# Side-chain replacements in a minibinder against a MarR-family regulator

The starting design was a 94-residue helical minibinder directed at a MarR-family DNA-binding transcriptional regulator from Bacillales, whose sequence here may represent one domain.

Target: MSSDNSSNEPRKQEIIQEIQGLIERIAFKFKQRMNHPQSDYQLAGGQIFVIMMLNKMGSCNASDIANKLGVTSGAVTGLTDKLVNLGLMNRIRSEEDRRVVHFSLTEKGMELSKQIFQERMNKMMNVFSELKEEDLEKMMDVFTKLDAVLN

Starting design: SRYERRVRRFRQIARKMRSFPFVDEEGFEDFMDLFFELEYLFDELIEDFVDDDDDDDDDGEDRRQVLFNVALEYLLLTFRAPAAAMKMKKLKEQ

Here is the predicted structure of the unmutated complex.
Amino acid sequence: MSSDNSSNEPRKQEIIQEIQGLIERIAFKFKQRMNHPQSDYQLAGGQIFVIMMLNKMGSCNASDIANKLGVTSGAVTGLTDKLVNLGLMNRIRSEEDRRVVHFSLTEKGMELSKQIFQERMNKMMNVFSELKEEDLEKMMDVFTKLDAVLN
Amino acid sequence: SRYERRVRRFRQIARKMRSFPFVDEEGFEDFMDLFFELEYLFDELIEDFVDDDDDDDDDGEDRRQVLFNVALEYLLLTFRAPAAAMKMKKLKEQ
Repeated sequence: MSSDNSSNEPRKQEIIQEIQGLIERIAFKFKQRMNHPQSDYQLAGGQIFVIMMLNKMGSCNASDIANKLGVTSGAVTGLTDKLVNLGLMNRIRSEEDRRVVHFSLTEKGMELSKQIFQERMNKMMNVFSELKEEDLEKMMDVFTKLDAVLN
Repeated sequence: SRYERRVRRFRQIARKMRSFPFVDEEGFEDFMDLFFELEYLFDELIEDFVDDDDDDDDDGEDRRQVLFNVALEYLLLTFRAPAAAMKMKKLKEQ
């Protein structure tokens, strides 16, 4: 392979910038595909995260959710309101301290969490399934070359 | 700042996922818990970038470069679970 990159440096930099842009667009499109709603709910990533967290933990208070999301307890109310209104989540005030709110999934919410988990796993398992074998081999060749030069 | 805290948290989660020890099938649930947190943080960082009114990068680190690194990390981490699932299936068949 020729090593005359010094004479083509502006074009090489342009190609590198285009590759960076492609990677960003691919990750964003893949993210949107992963978040594509299984149903009519159209939930944000934070709401999906809360559903999956509650499925594992069974029950949480607002402070638990706030800590996990890195937001205030007040912000938890706004994030969870839609989930409660859709019948996916229960909200129960503590009798000992009515300022303390506990959350858990409804049966509908638990069914949704299982659907989301299964769909994400399937999408991860099939991430390149739409590419031809020939294109996957080309991709492998390019990454093998990159791996070799990074030593 | 809130932005810097989220970038730190994203990197922490990504580090856990890169070295995640897939020792059994229950490990996929634990990995997916981290993945859903990672997705949330990614969404928040995209919103911070889009909502920046002046669009000038006046701190020590270019926010566009951070978003690129976040996007690349997210894409690469999606490959971990398929590889681990295939290994675990082969071990069970023996």

The binder sat on a largely helical surface, mainly through its second and third helices. In helix 2, Phe36 lay against the target's Ile48, Met52, Ile116 and Arg120, while acidic side chains paired with the target's Lys31, Lys56 and Arg120. Helix 3 covered a nonpolar stretch including the target's Ile23, Phe30, Met124 and Phe128.

All structures and changes in binding were predicted, not measured. Each mutant was built on, and compared with, the best design so far, termed the baseline.

## R9N/E29D/I46Y/L72F

Predicted affinity decreased following R9N/E29D/I46Y/L72F. The binder's Tyr46 and Phe72 met the same target residues as their predecessors, Phe28 and Ile23 respectively. Asn9 removed a like charge near the target's Lys68, but Asp29 only grazed the target's Phe117, and the binder's Tyr40 lost its hydrogen bond to the backbone of the target's Leu69. These losses may have outweighed the electrostatic relief.

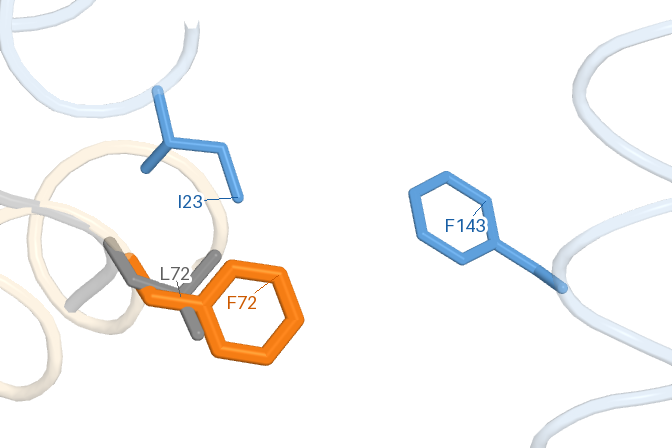
L72F beside the target's Ile23 and Phe143, with the old side chain in gray, the new in orange and target residues in blue. Throughout, dashed lines are the polar contacts of just the one model drawn; the text follows the consensus of the predictions, so the two can differ.

## F31I/F42E

In terms of modelled binding, F31I/F42E was a large step backward. Binder position 31 had no persistent target contact in either form. Glu42 formed a salt bridge with the target's Lys31, but the binder's Asp43 lost its own. The mutant thus seemed to trade one ion pair for another while giving up an aromatic ring against the lysine.

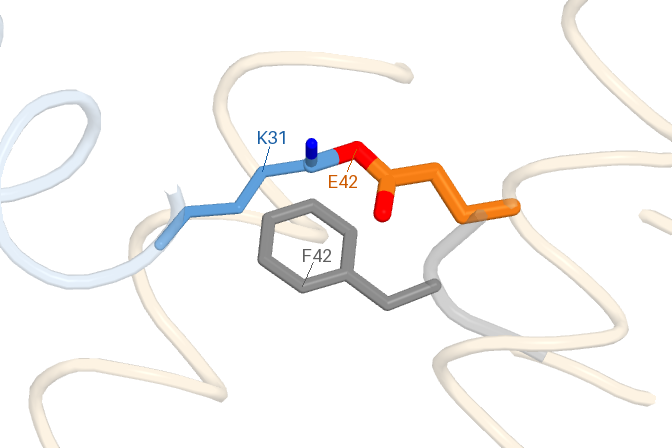
F42E beside the target's Lys31.

## D30Q/F36L/T78Y/F79Y

D30Q/F36L/T78Y/F79Y was predicted to make the design bind far worse. Gln30 gave up the salt bridge to the target's Lys56, and the smaller Leu36 reached the target's Phe49 but left Ile48 and Ile116. In helix 3, Tyr78 spread over more of the target, and Tyr79 exchanged the target's Val127 for Met139. Poorer filling around binder position 36 was one plausible cause.

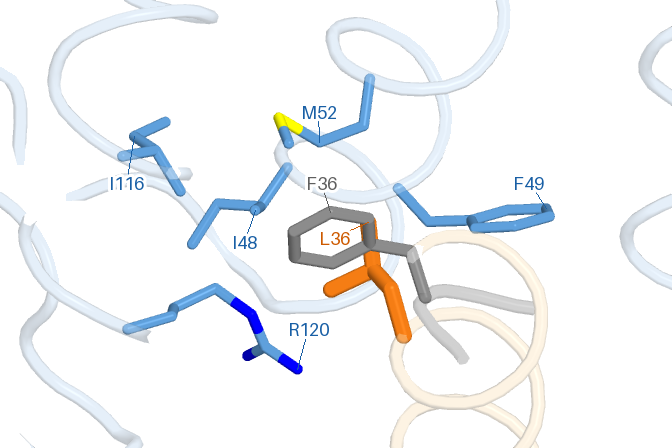
F36L among the target's Ile48, Phe49, Met52, Ile116 and Arg120.

## D33V/P82M

Computed affinity increased following D33V/P82M, and this mutant became the baseline. Val33 still rested against the target's Lys56, though without a salt bridge. In helix 3, Met82 kept the target's Met124 and reached Phe128 in place of Met125, while the binder's Leu75 gained the target's Phe143. Methionine suits such a nonpolar surface and restores the backbone amide hydrogen that proline lacks, although neither replacement was tested alone.

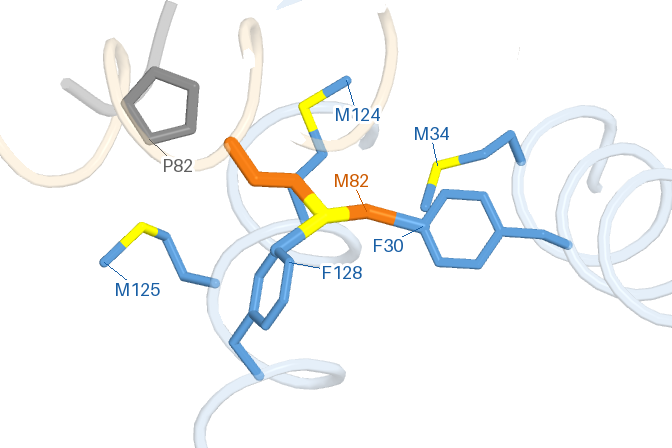
P82M near the target's Phe30, Met34, Met124, Met125 and Phe128.

## F28Y/E29R/Y74I/F79Y

For predicted binding, F28Y/E29R/Y74I/F79Y was a setback. The binder's Tyr28 preserved its contacts, but Arg29 lay against the target's Phe117 and forfeited the salt bridge that Glu29 made with Lys56 in the baseline. Ile74 no longer reached the target's Lys31. Tyr79 brought a hydroxyl among the target's Phe128, Met139, Met140 and Phe143, where a polar group may have been poorly accommodated.

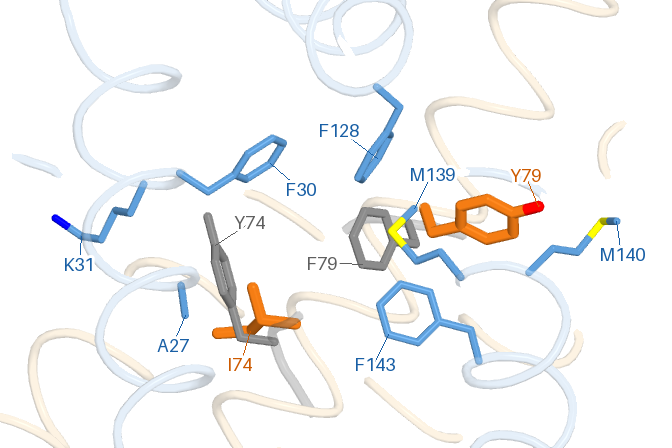
F79Y and Y74I with target residues including Lys31, Phe128, Met139 and Phe143.

## E29M/F35Q/F79L/M82V

With E29M/F35Q/F79L/M82V, the design was expected to bind about as well as the baseline, which was retained. In helix 3, Leu79 and Val82 kept the target partners of the larger residues they replaced, suggesting some latitude in size. In helix 2, Met29 exchanged the salt bridge for contact with the target's Phe117, and Gln35 only skimmed the target's Arg120 and Met124.

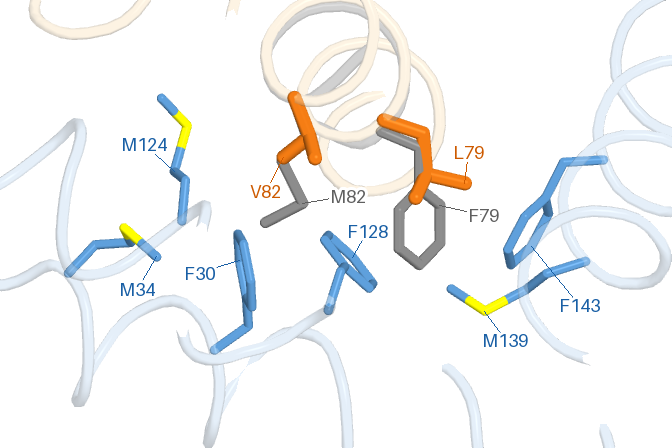
M82V and F79L with target residues including Met124, Phe128, Met139 and Phe143.

## D30Y/E37F/D43Q/F79L

Modelled affinity fell following D30Y/E37F/D43Q/F79L. Tyr30 lost the salt bridge to the target's Lys56, and Gln43 reduced the one with the target's Lys31 to a hydrogen bond. Phe37 added contact with the target's Leu69, whereas Leu79 lost the target's Met139. Since F79L had appeared in a neutral mutant, the helix 2 replacements, particularly the lost ion pairs, were the likelier cause.

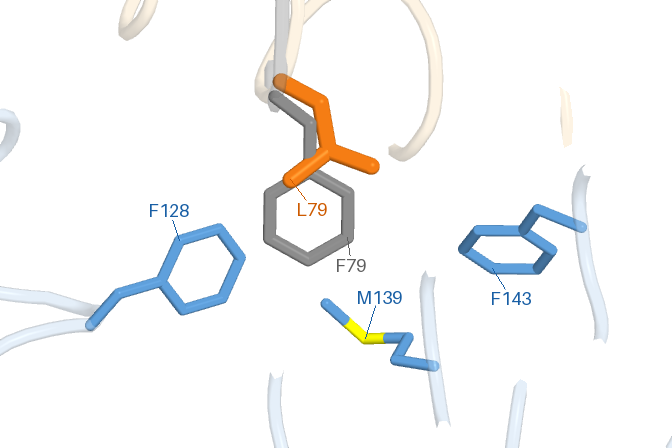
F79L beside the target's Phe128, Met139 and Phe143.

## G27S/E39L/L75V/F79I

In predicted binding, G27S/E39L/L75V/F79I was neither a clear gain nor a clear loss. The binder's Ser27, like the glycine, stayed off the target. Leu39 traded the salt bridge with the target's Arg120 for contact with Met34. Val75 added the target's Ala27 and Phe30, while Ile79 lost the target's Phe128. These shifts may have balanced out, and the baseline stood.

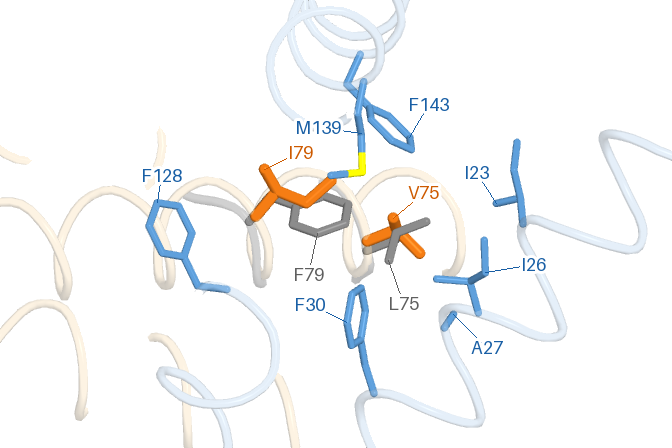
L75V and F79I with target residues including Ile26, Ala27, Phe30, Phe128 and Phe143.

## R5S/R6I

R5S/R6I made little difference to expected binding and was not kept. Both helix 1 arginines had only brushed the target around Gly70, and their replacements made no lasting contact. These positions appeared to contribute little.

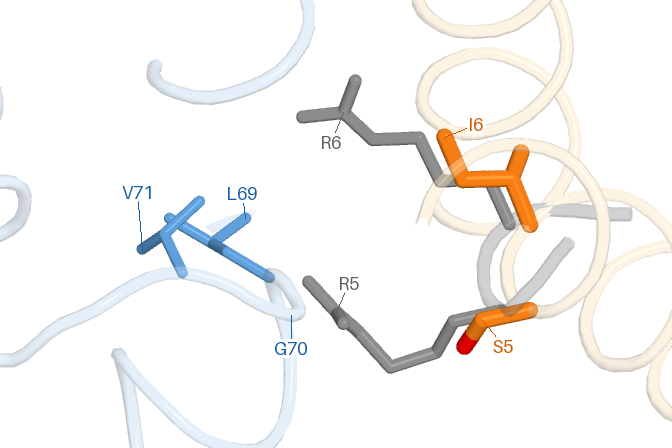
R6I and R5S near the target's Leu69, Gly70 and Val71.

## R5S/F79I

Predicted affinity was roughly maintained following R5S/F79I, leaving the baseline in place. The binder's Ser5 again stayed clear of the target, and Ile79 lost the phenylalanine's contacts with the target's Phe128, Met139 and Phe143. The contacts did not explain why this cost so little.

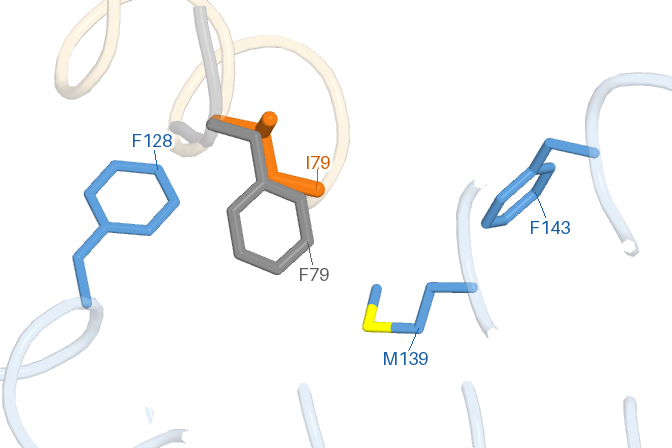
F79I beside the target's Phe128, Met139 and Phe143.

## F36Y/E37P/F79Y/M82K

In terms of computed binding, F36Y/E37P/F79Y/M82K was a step backward. Tyr36 and Pro37 kept their target partners, but introduced a hydroxyl into a largely nonpolar site and a helix-disrupting residue into helix 2. Tyr79 retained only a glancing contact with the target's Phe128. Lys82 hydrogen-bonded to the backbone of the target's Met125 and Val127, yet placed a charge on a hydrophobic surface. Any of these could have contributed.

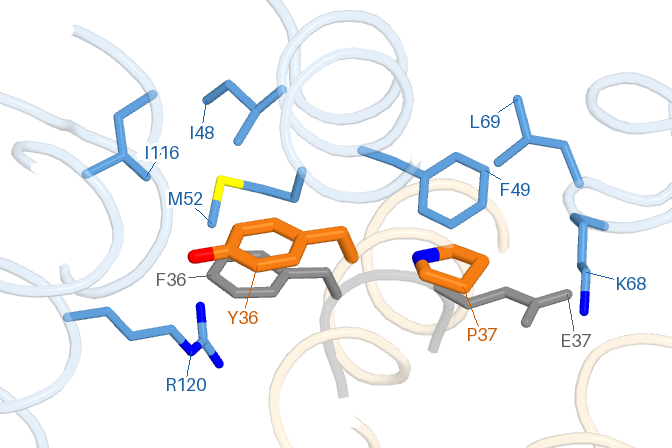
F36Y and E37P with target residues including Ile48, Phe49, Met52, Ile116 and Arg120.

## L75V/M86E

L75V/M86E left the design predicted to bind much as before, and was set aside. In helix 3, Val75 kept the target's Ile26 and exchanged Phe143 for Ala27 and Phe30, so a smaller aliphatic residue seemed adequate. Glu86 largely withdrew from the target's Met125 and Phe128 without evident net cost.

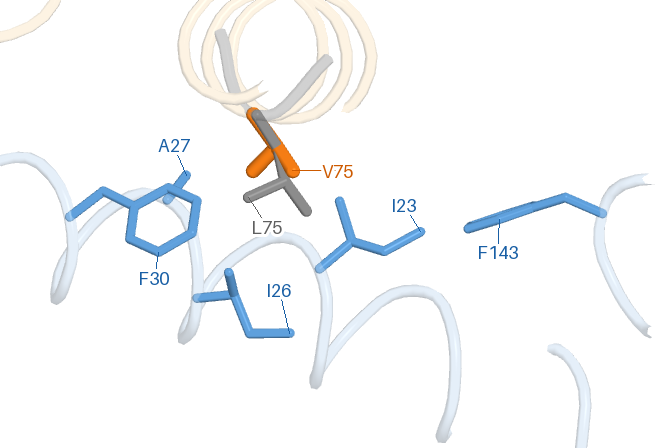
L75V among the target's Ile23, Ile26, Ala27, Phe30 and Phe143.

## R9S/M32R/F35H/E37R

Modelled affinity dropped sharply following R9S/M32R/F35H/E37R. Ser9 removed a like charge near the target's Lys68, but Arg37 brought another against it. Arg32 and His35 both lost the target's Met124, although His35 hydrogen-bonded to the target's Arg120. The binder's Phe28 also left the target's Phe117 and Met121. Added positive charge facing a basic surface, together with lost nonpolar contact, probably accounted for the decline.

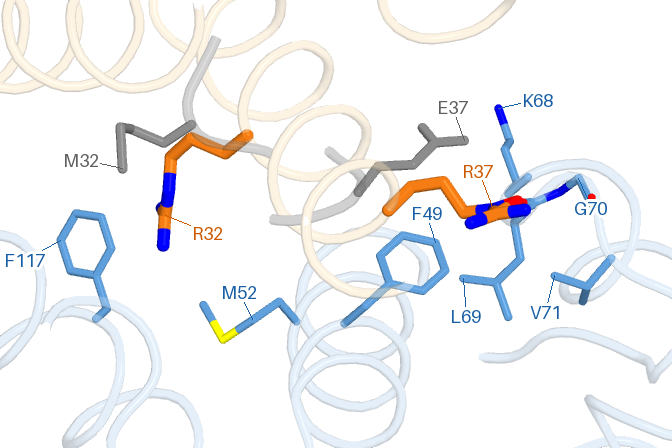
E37R and M32R with target residues including Phe49, Lys68 and Phe117.

## S1N/R11N/A71S/F79I

For expected binding, S1N/R11N/A71S/F79I was about level with the baseline and was not adopted. Binder positions 1 and 11 had no regular target contact before or after. In helix 3, Ser71 settled against the target's Glu24, and Ile79 kept only the target's Phe143, again suggesting that an aromatic ring was dispensable there.

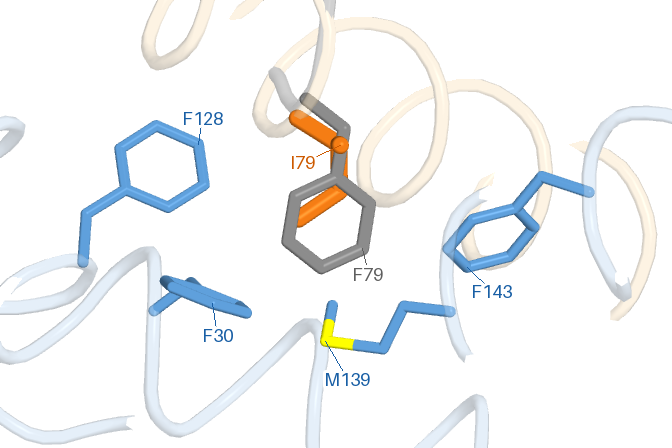
F79I near the target's Phe30, Phe128, Met139 and Phe143.

## F35W/E37Q/L41F/R64K

F35W/E37Q/L41F/R64K was predicted to make the design bind better, and it became the baseline. The larger ring of Trp35 extended from the target's Met124 to Met34 and Arg120. Gln37 stayed against the target's Phe49 and donated a hydrogen bond to the backbone of Lys68, which a glutamate carboxylate cannot do. Phe41 reached the target's Leu69, while Lys64, like the arginine, only grazed the target's Glu24. The helix 2 replacements plausibly shared the gain, but none was isolated.

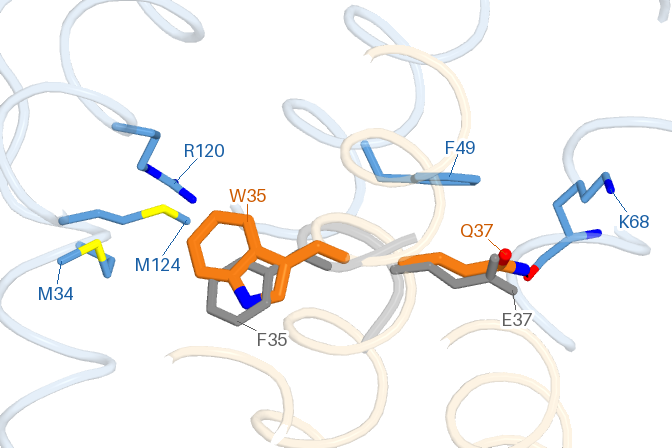
F35W and E37Q with the target's Met34, Phe49, Lys68, Arg120 and Met124.

## The final design

The best design combined D33V/P82M with F35W/E37Q/L41F/R64K. Its interface was confidently modelled, and its predicted binding was far better than that of the starting design.

Final design: SRYERRVRRFRQIARKMRSFPFVDEEGFEDFMVLWFQLEYFFDELIEDFVDDDDDDDDDGEDRKQVLFNVALEYLLLTFRAMAAAMKMKKLKEQ

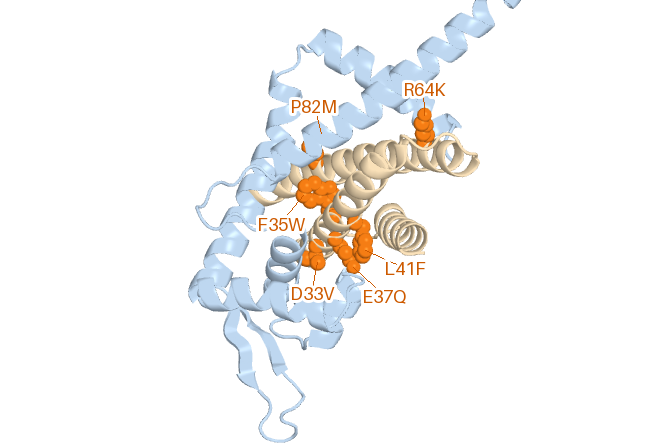
The final complex, with the target in pale blue, the binder in pale orange and side chains differing from the start as orange spheres.

## What the predictions favored

Because replacements were made in groups, preferences at single positions remained inferences. On binder helix 2, the predictions favored a nonpolar core of Met32, Trp35 and Phe36 against the target's Met34, Ile48, Met52, Ile116, Phe117 and Met124. Beside it, the binder's Gln37, Tyr40 and Phe41 supplied backbone hydrogen bonds and aromatic contact at the target's Lys68 and Leu69. The target's Lys56 was best met by an acid at binder position 30, and its Lys31 by the binder's Phe42 and Tyr74 with an acid nearby. Not every salt bridge was needed, as those from binder positions 29, 33 and 39 could be given up.

On binder helix 3, the predictions favored hydrophobic residues at positions 75, 79 and 82, with some freedom in size, facing the target's Ile26, Phe30, Met124, Phe128 and Phe143. Replacements to avoid, seen only in mutants predicted to bind worse, included tyrosine at binder position 79, leucine or tyrosine at 36, glutamate at 42, proline at 37, and positive charge at 32, 37 or 82.